Engineer: A lysine on one strand of the target, an anti-anti-sigma factor from Desulfoluna, makes the starting antibody Fv's only salt bridge.
Target: MQYEVEHNDTVAIVTLTGSVTIEHAAELKELLNRVLTEATEVVVNMGNITHLDLAGIQLFCAACRSAEGGGTRLLPKLTGSEVIPAALMEAGFNRRDTCAEQRCETCFWKGDVS
Starting Fv: VH: QVQLQESGAEVMKPGASVKISCKATGYTFIFNYMEWMKQRPGGGLEYIGEIYPVFGPTYYNEKFKGKATFTADTSSNTAYMQLSSLTSEDSAVYYCARETNDDSYWGQGTTLTVSS VL: DIELTQSPATLSVTPGDSVSLSCRASQSVFKLLHWYQQKSHEPPRLLIKYASTLVSGIPSRFSGSGSGTDFTLSINSVETEDFGMYFCGQDLGLPDTFGGGTKLEIK

Co-folded model of the target and the binder:
Amino acid sequence: MQYEVEHNDTVAIVTLTGSVTIEHAAELKELLNRVLTEATEVVVNMGNITHLDLAGIQLFCAACRSAEGGGTRLLPKLTGSEVIPAALMEAGFNRRDTCAEQRCETCFWKGDVS
Amino acid sequence: QVQLQESGAEVMKPGASVKISCKATGYTFIFNYMEWMKQRPGGGLEYIGEIYPVFGPTYYNEKFKGKATFTADTSSNTAYMQLSSLTSEDSAVYYCARETNDDSYWGQGTTLTVSS
Amino acid sequence: DIELTQSPATLSVTPGDSVSLSCRASQSVFKLLHWYQQKSHEPPRLLIKYASTLVSGIPSRFSGSGSGTDFTLSINSVETEDFGMYFCGQDLGLPDTFGGGTKLEIK
């Protein structure tokens, strides 16, 4: 997993490249925790992710819930990625109720469709 | 080669509903989002929202909530946008589009005219 | 919503002139600003992605620069096929938004 962070006082962009998997979970968790203290809106550019597993999927859900509790938004940018939708479907995130079962009131993966 | 083929022009009366189709070929339809845009005469582009066919709609612009509804038929690789309770303000060209990191692909546009 | 303001609204030039089109964002979009060309009765065509990356198949006379809030599309030696509308668009924040456009027309 490689990453770049660009930010100002209010918005940060985290660009992730390569594998976002269980082997990188601690690094990803530390990165997201740090960035969520540095900005009020964090956009994760996922277009260069080549592999995503269940650990990565769940870590973003946990980070999104943590951000909501701290008054920060964590949002995906999925442009150009076939890997992300395919991984979500394989992990059983192919329906809206999957986010509800993980007790994630703000669904990082589904956006705001109210 | 990526192609998006929209349904033909529509002339509708106020209060009606219309459903615009966008048939996709040349890429994996179910794993790629599709965007919808509105362009009124005079040129301004407005983003309506997006759908991931495998999951359903993922975003509606606040201006279009209650107006637009996205669906997709994964067996026919066709996305749909329904516009309800039509008014003259809905008269526009509507595009489906797919953005990638390297390029963009747009349907030819569907002209909707709403007149009494 | 992130507002994009394009200037000038209309730019009248002779083929062979070099021109610059401006797009300003109401808040930083970093490099997530894209340029499109639209000719009459056609959908938009992407020219520049991520402020400065030329899309494959687009002539090298097109270039983009800028980051944050101020962006420029440049056309070196305008050709007759270049006349039409030019839009900037951002996809940092939802909803995605577009500028009002610059019309490039023959003098």

Analyst: That is K77. Numbering is sequential along each chain; HC and LC mark the antibody's heavy and light chains, and unprefixed residues are the target's. All structures and binding outcomes here are computed, not measured.

Engineer: HC T100, in CDR-H3, grazes loop residues T79 and G80; LC L94, in CDR-L3, has no steady contact. How should HC T100D with LC L94K rank against the start?

Analyst: Above it in predicted binding, making this variant the incumbent, the best so far. HC D100 grazes G80 and LC K94 stays free. Neighbouring HC N101 gains a hydrogen bond to G47's backbone, so the benefit may be indirect.

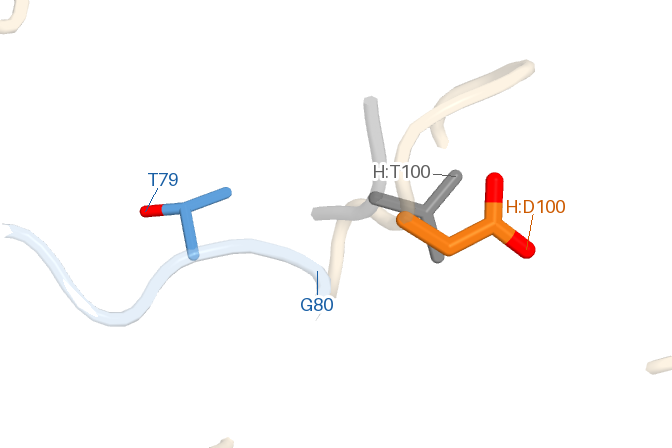
HC T100D near T79 and G80, with the old side chain gray, the new orange and target residues blue. Each close-up shows one of several predicted models, with close polar atoms joined by dashes; the description keeps to bonds found in a majority of the models.

Engineer: HC N32, in CDR-H1, packs against helical E82 and hydrogen-bonds to it. What happens with HC N32H?

Analyst: Predicted binding increases, and the substitution stays. Histidine keeps both interactions, while HC N101 loses its bond to G47. Imidazole may suit the carboxylate better, but the contacts don't explain the gain.

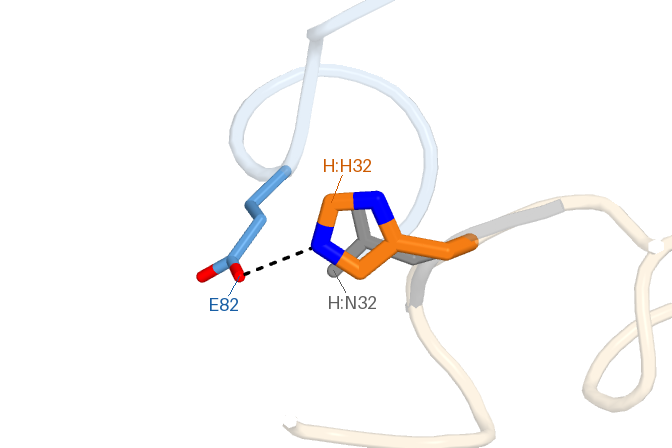
HC N32H beside E82.

Engineer: HC Y33 rests on T79, and HC P57, in CDR-H2, brushes K110 and V113. After HC Y33N and HC P57I, how well does it bind?

Analyst: Less well, by prediction, so both are dropped. HC I57 packs against K110, but HC N33 has no steady partner and HC Y60 leaves V113. Either substitution could be responsible.

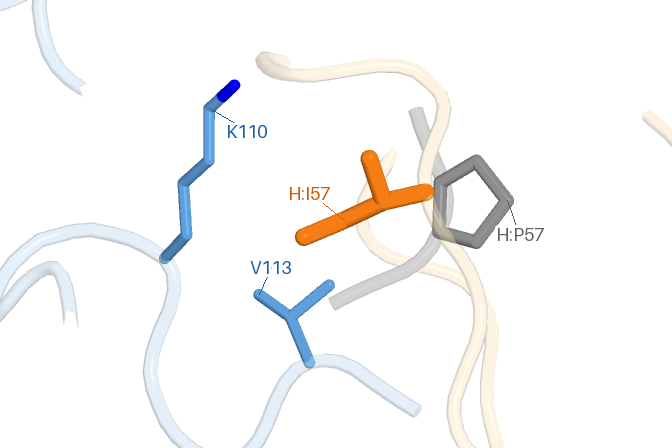
HC P57I with K110 and V113.

Engineer: LC F30, in CDR-L1, lies against strand residues E6, H7, V11 and I13. What's the verdict on LC F30W?

Analyst: Unfavorable: much weaker predicted binding, with no reliable placement on the target. The larger indole may not fit where the phenyl ring does.

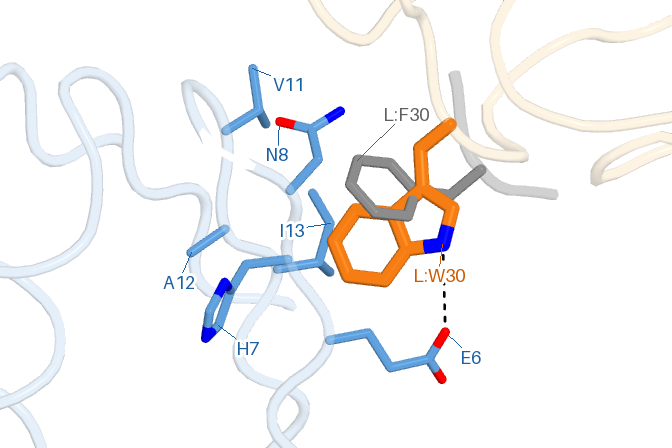
LC F30W among E6, H7, V11 and I13.

Engineer: HC Y52, in CDR-H2, contacts L78 and P85. Assess whether HC Y52L damages binding when paired with LC F30R on that strand patch.

Analyst: It does; predicted binding suffers badly and the docking becomes uncertain. Two rings go at once, and arginine plausibly suits nonpolar V11 and I13 poorly.

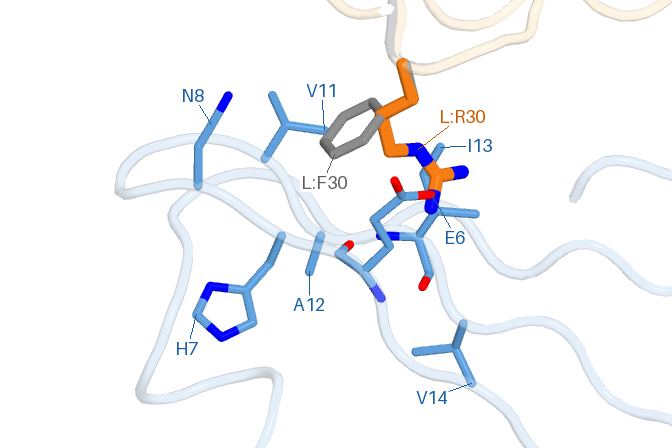
LC F30R, laid onto the earlier design's pose, near E6, H7, V11 and I13.

Engineer: HC F31 covers helical E82, P85, A86 and M89; LC D91, in CDR-L3, forms the K77 salt bridge. Where does HC F31R with LC D91W rank?

Analyst: Far below the incumbent in predicted binding, without a trustworthy pose. Charging a largely nonpolar contact or removing the lysine's partner could each explain it.

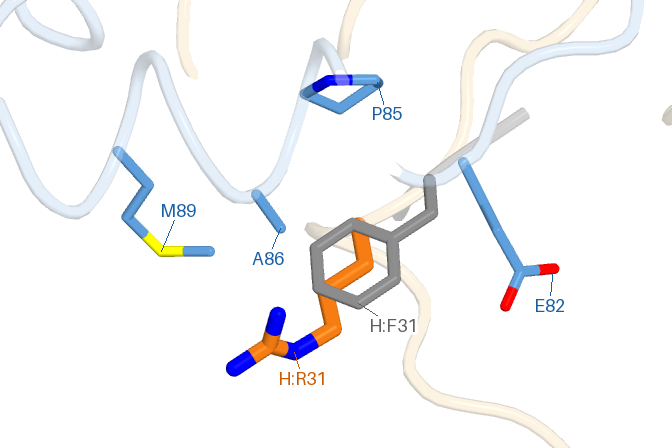
HC F31R against E82, P85, A86 and M89.

Engineer: HC H32 bonds to E82, and HC N101 skims G47, N48, T79 and G80. What happens with HC H32N and HC N101P?

Analyst: Predicted binding decreases. The restored asparagine only grazes G80 and E82, and proline skims G47 and T79. HC F55 also leaves K110, and HC Y60 leaves V113. This fits the earlier preference for histidine, though proline may contribute.

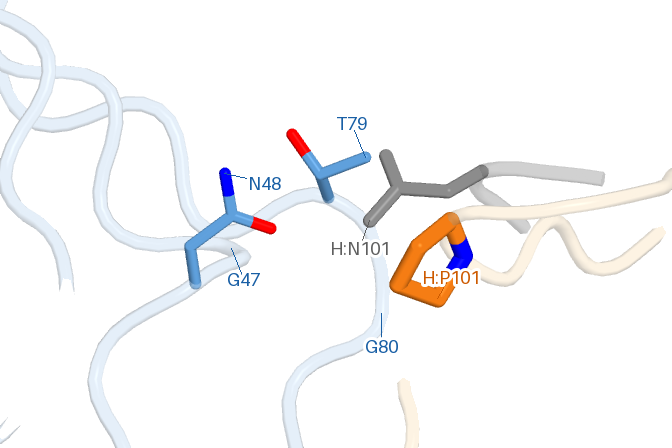
HC N101P beside G47, N48, T79 and G80.

Engineer: HC F55 sits against L88, N94 and K110. After HC F55M, how well does it bind?

Analyst: Probably about as well, so the incumbent stands. Methionine keeps L88 and K110 but loses N94, suggesting that nonpolar bulk suffices here.

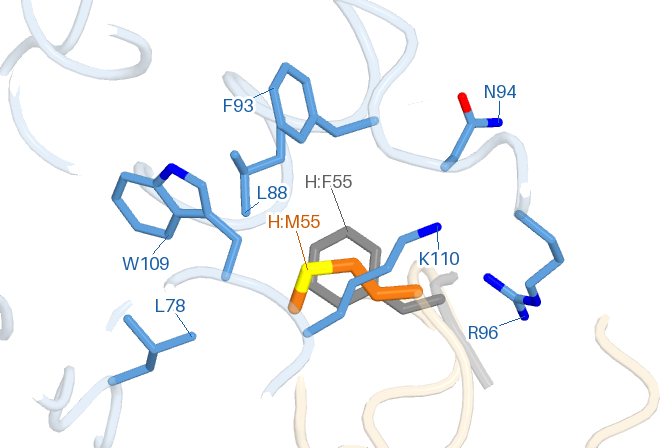
HC F55M with L88, N94 and K110.

Engineer: HC Y33 still rests on T79, and LC L32, in CDR-L1, touches K77. What's the verdict on HC Y33P with LC L32Y?

Analyst: Favorable: stronger predicted binding, and both carry forward. LC Y32 packs against I13 and K77 and hydrogen-bonds to N45, plausibly exploiting both ring and hydroxyl, though its share isn't isolated. HC P33 has no steady contact, so that T79 packing appears dispensable.

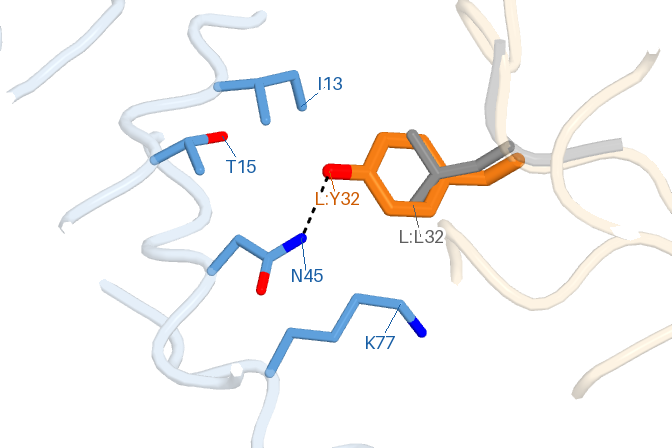
LC L32Y among I13, T15, N45 and K77.

Engineer: LC F30 still covers E6, H7, V11 and I13. Assess whether LC F30K damages binding.

Analyst: It does; predicted binding suffers greatly, and no dependable pose emerges. Even with acidic E6 nearby, lysine seems a poor replacement for a compact, flat hydrophobe.

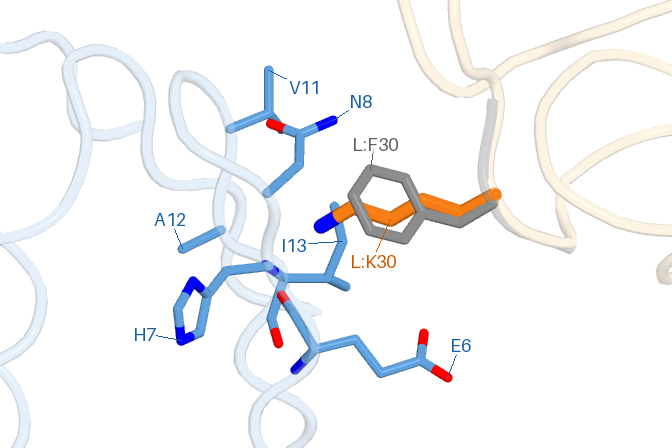
LC F30K, laid onto the earlier design's pose, near E6, H7, V11 and I13.

Engineer: HC Y52 contacts L78 and P85, while HC V54 touches M89. How should HC Y52F with HC V54L rank?

Analyst: Level with the incumbent in predicted binding, so neither is kept. Phenylalanine retains both contacts, and leucine adds P85 and N94, but LC D91 loses its salt bridge. Gains and losses may cancel.

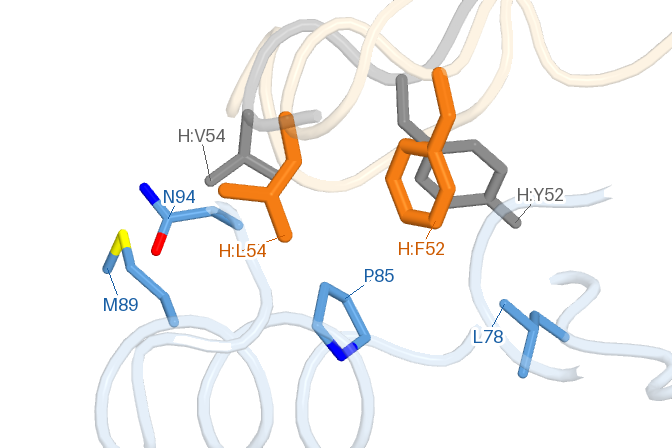
HC V54L and HC Y52F with L78, P85, M89 and N94.

Engineer: HC F31 covers the helix from E82 to M89, and LC D91 holds K77 by a salt bridge and a backbone hydrogen bond. What happens with HC F31G and LC D91Y?

Analyst: Predicted binding decreases sharply, leaving the placement uncertain. Glycine has no side chain to cover the helix and tyrosine no charge for K77; either could matter.

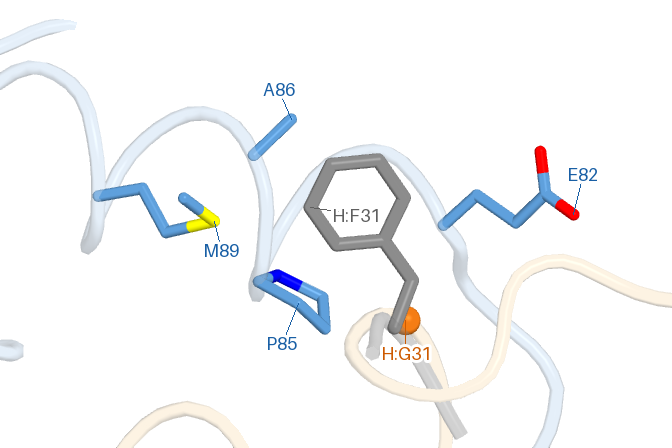
HC F31G beside E82, P85, A86 and M89.

Engineer: HC Y59 brushes V113; LC Y32 engages I13, N45 and K77. After HC Y59G and LC Y32R, how well does it bind?

Analyst: Probably far less well, with no convincing pose. Arginine may repel K77, and glycine may loosen CDR-H2, but the effects can't be separated.

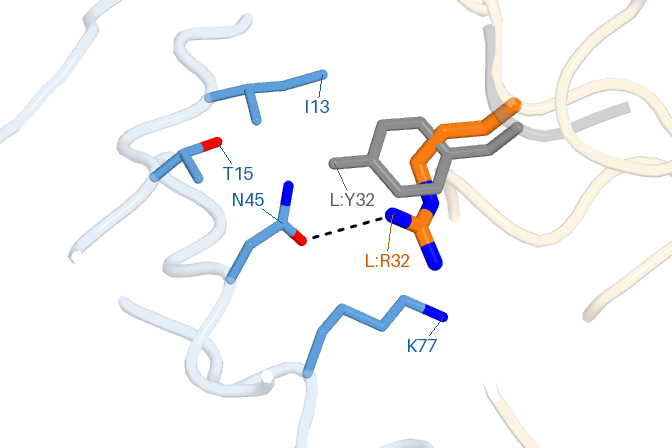
LC Y32R among I13, T15, N45 and K77.

Engineer: With the same V113 and K77 contacts in place, what's the verdict on HC Y59F with LC D91Y?

Analyst: Unfavorable: much weaker predicted binding. HC F59 still brushes V113. LC Y91 keeps the backbone bond and packs against K77, but cannot form the salt bridge, and HC N101 leaves T79. Since the other substitution is mild, replacing the small acid with a ring is the likelier cause.

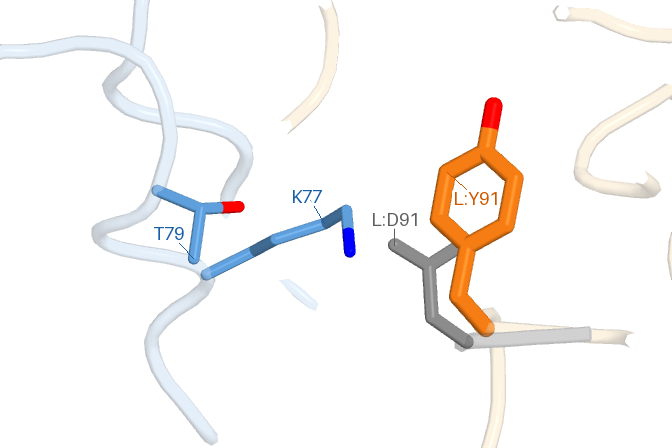
LC D91Y with K77 and T79.

Engineer: HC V54 touches M89, and HC P57 skims R96, K110 and V113. Assess whether HC V54L with HC P57S damages binding.

Analyst: It doesn't; predicted binding improves, and both are kept. Leucine reaches P85, L88, M89 and N94, while serine skims K110 and V113. HC F55 gains W109, and HC T58 trades K110 for a backbone bond with S114. HC H32's packing shifts from E82 to G80, and HC Y60 leaves V113. Leucine brought no net gain alongside HC Y52F, so serine may help by letting the loop resettle.

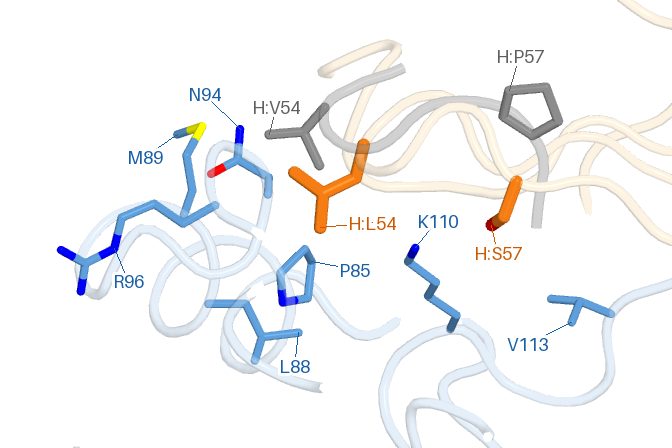
HC V54L and HC P57S near P85, L88, M89, N94, K110 and V113.

Engineer: HC Y52 now packs against L78. How should HC Y52L alone rank?

Analyst: Below the incumbent in predicted binding. Leucine finds no steady contact, and the new interactions with L88, W109 and S114 go, despite gains at E82, F93 and T79. The ring probably both reaches L78 and braces CDR-H2.

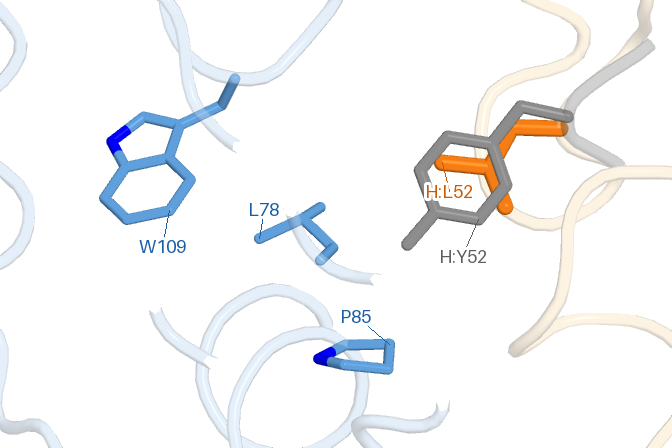
HC Y52L with L78, P85 and W109.

Engineer: Which design comes out best overall?

Analyst: The one carrying HC N32H, Y33P, V54L, P57S and T100D with LC L32Y and L94K. It is predicted to bind far better than the start, with a confidently modelled interface.
Final Fv: VH: QVQLQESGAEVMKPGASVKISCKATGYTFIFHPMEWMKQRPGGGLEYIGEIYPLFGSTYYNEKFKGKATFTADTSSNTAYMQLSSLTSEDSAVYYCAREDNDDSYWGQGTTLTVSS VL: DIELTQSPATLSVTPGDSVSLSCRASQSVFKYLHWYQQKSHEPPRLLIKYASTLVSGIPSRFSGSGSGTDFTLSINSVETEDFGMYFCGQDLGKPDTFGGGTKLEIK

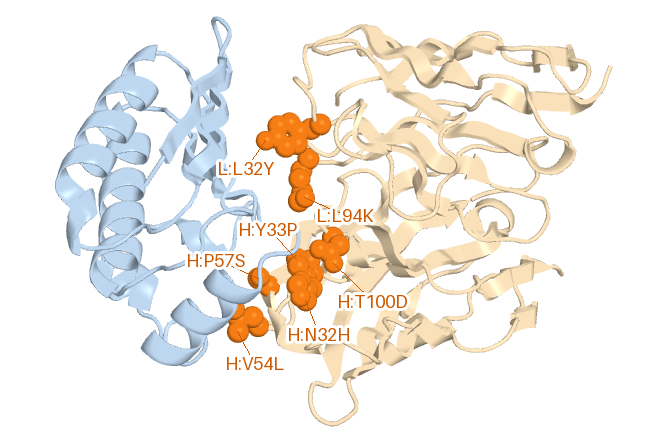
The final complex, target pale blue and binder pale orange, with side chains differing from the start as orange spheres.

Engineer: What does this target want from a binder?

Analyst: The predictions favor covering two largely nonpolar patches: V11 and I13 with phenylalanine at LC 30, and the P85–M89 helix face with phenylalanine at HC 31, leucine at HC 54 and phenylalanine or methionine at HC 55. They also favor a ring at HC 52 for L78, histidine at HC 32 for E82, and tyrosine at LC 32 for I13, N45 and K77. Aspartate is preferred at LC 91, although the final model shows only its backbone bond to K77.

They disfavor tryptophan or positive charge at LC 30 and leucine at HC 52. On evidence from paired substitutions only, they also warn against bulky aromatics at LC 91, arginine at LC 32, and arginine or glycine at HC 31.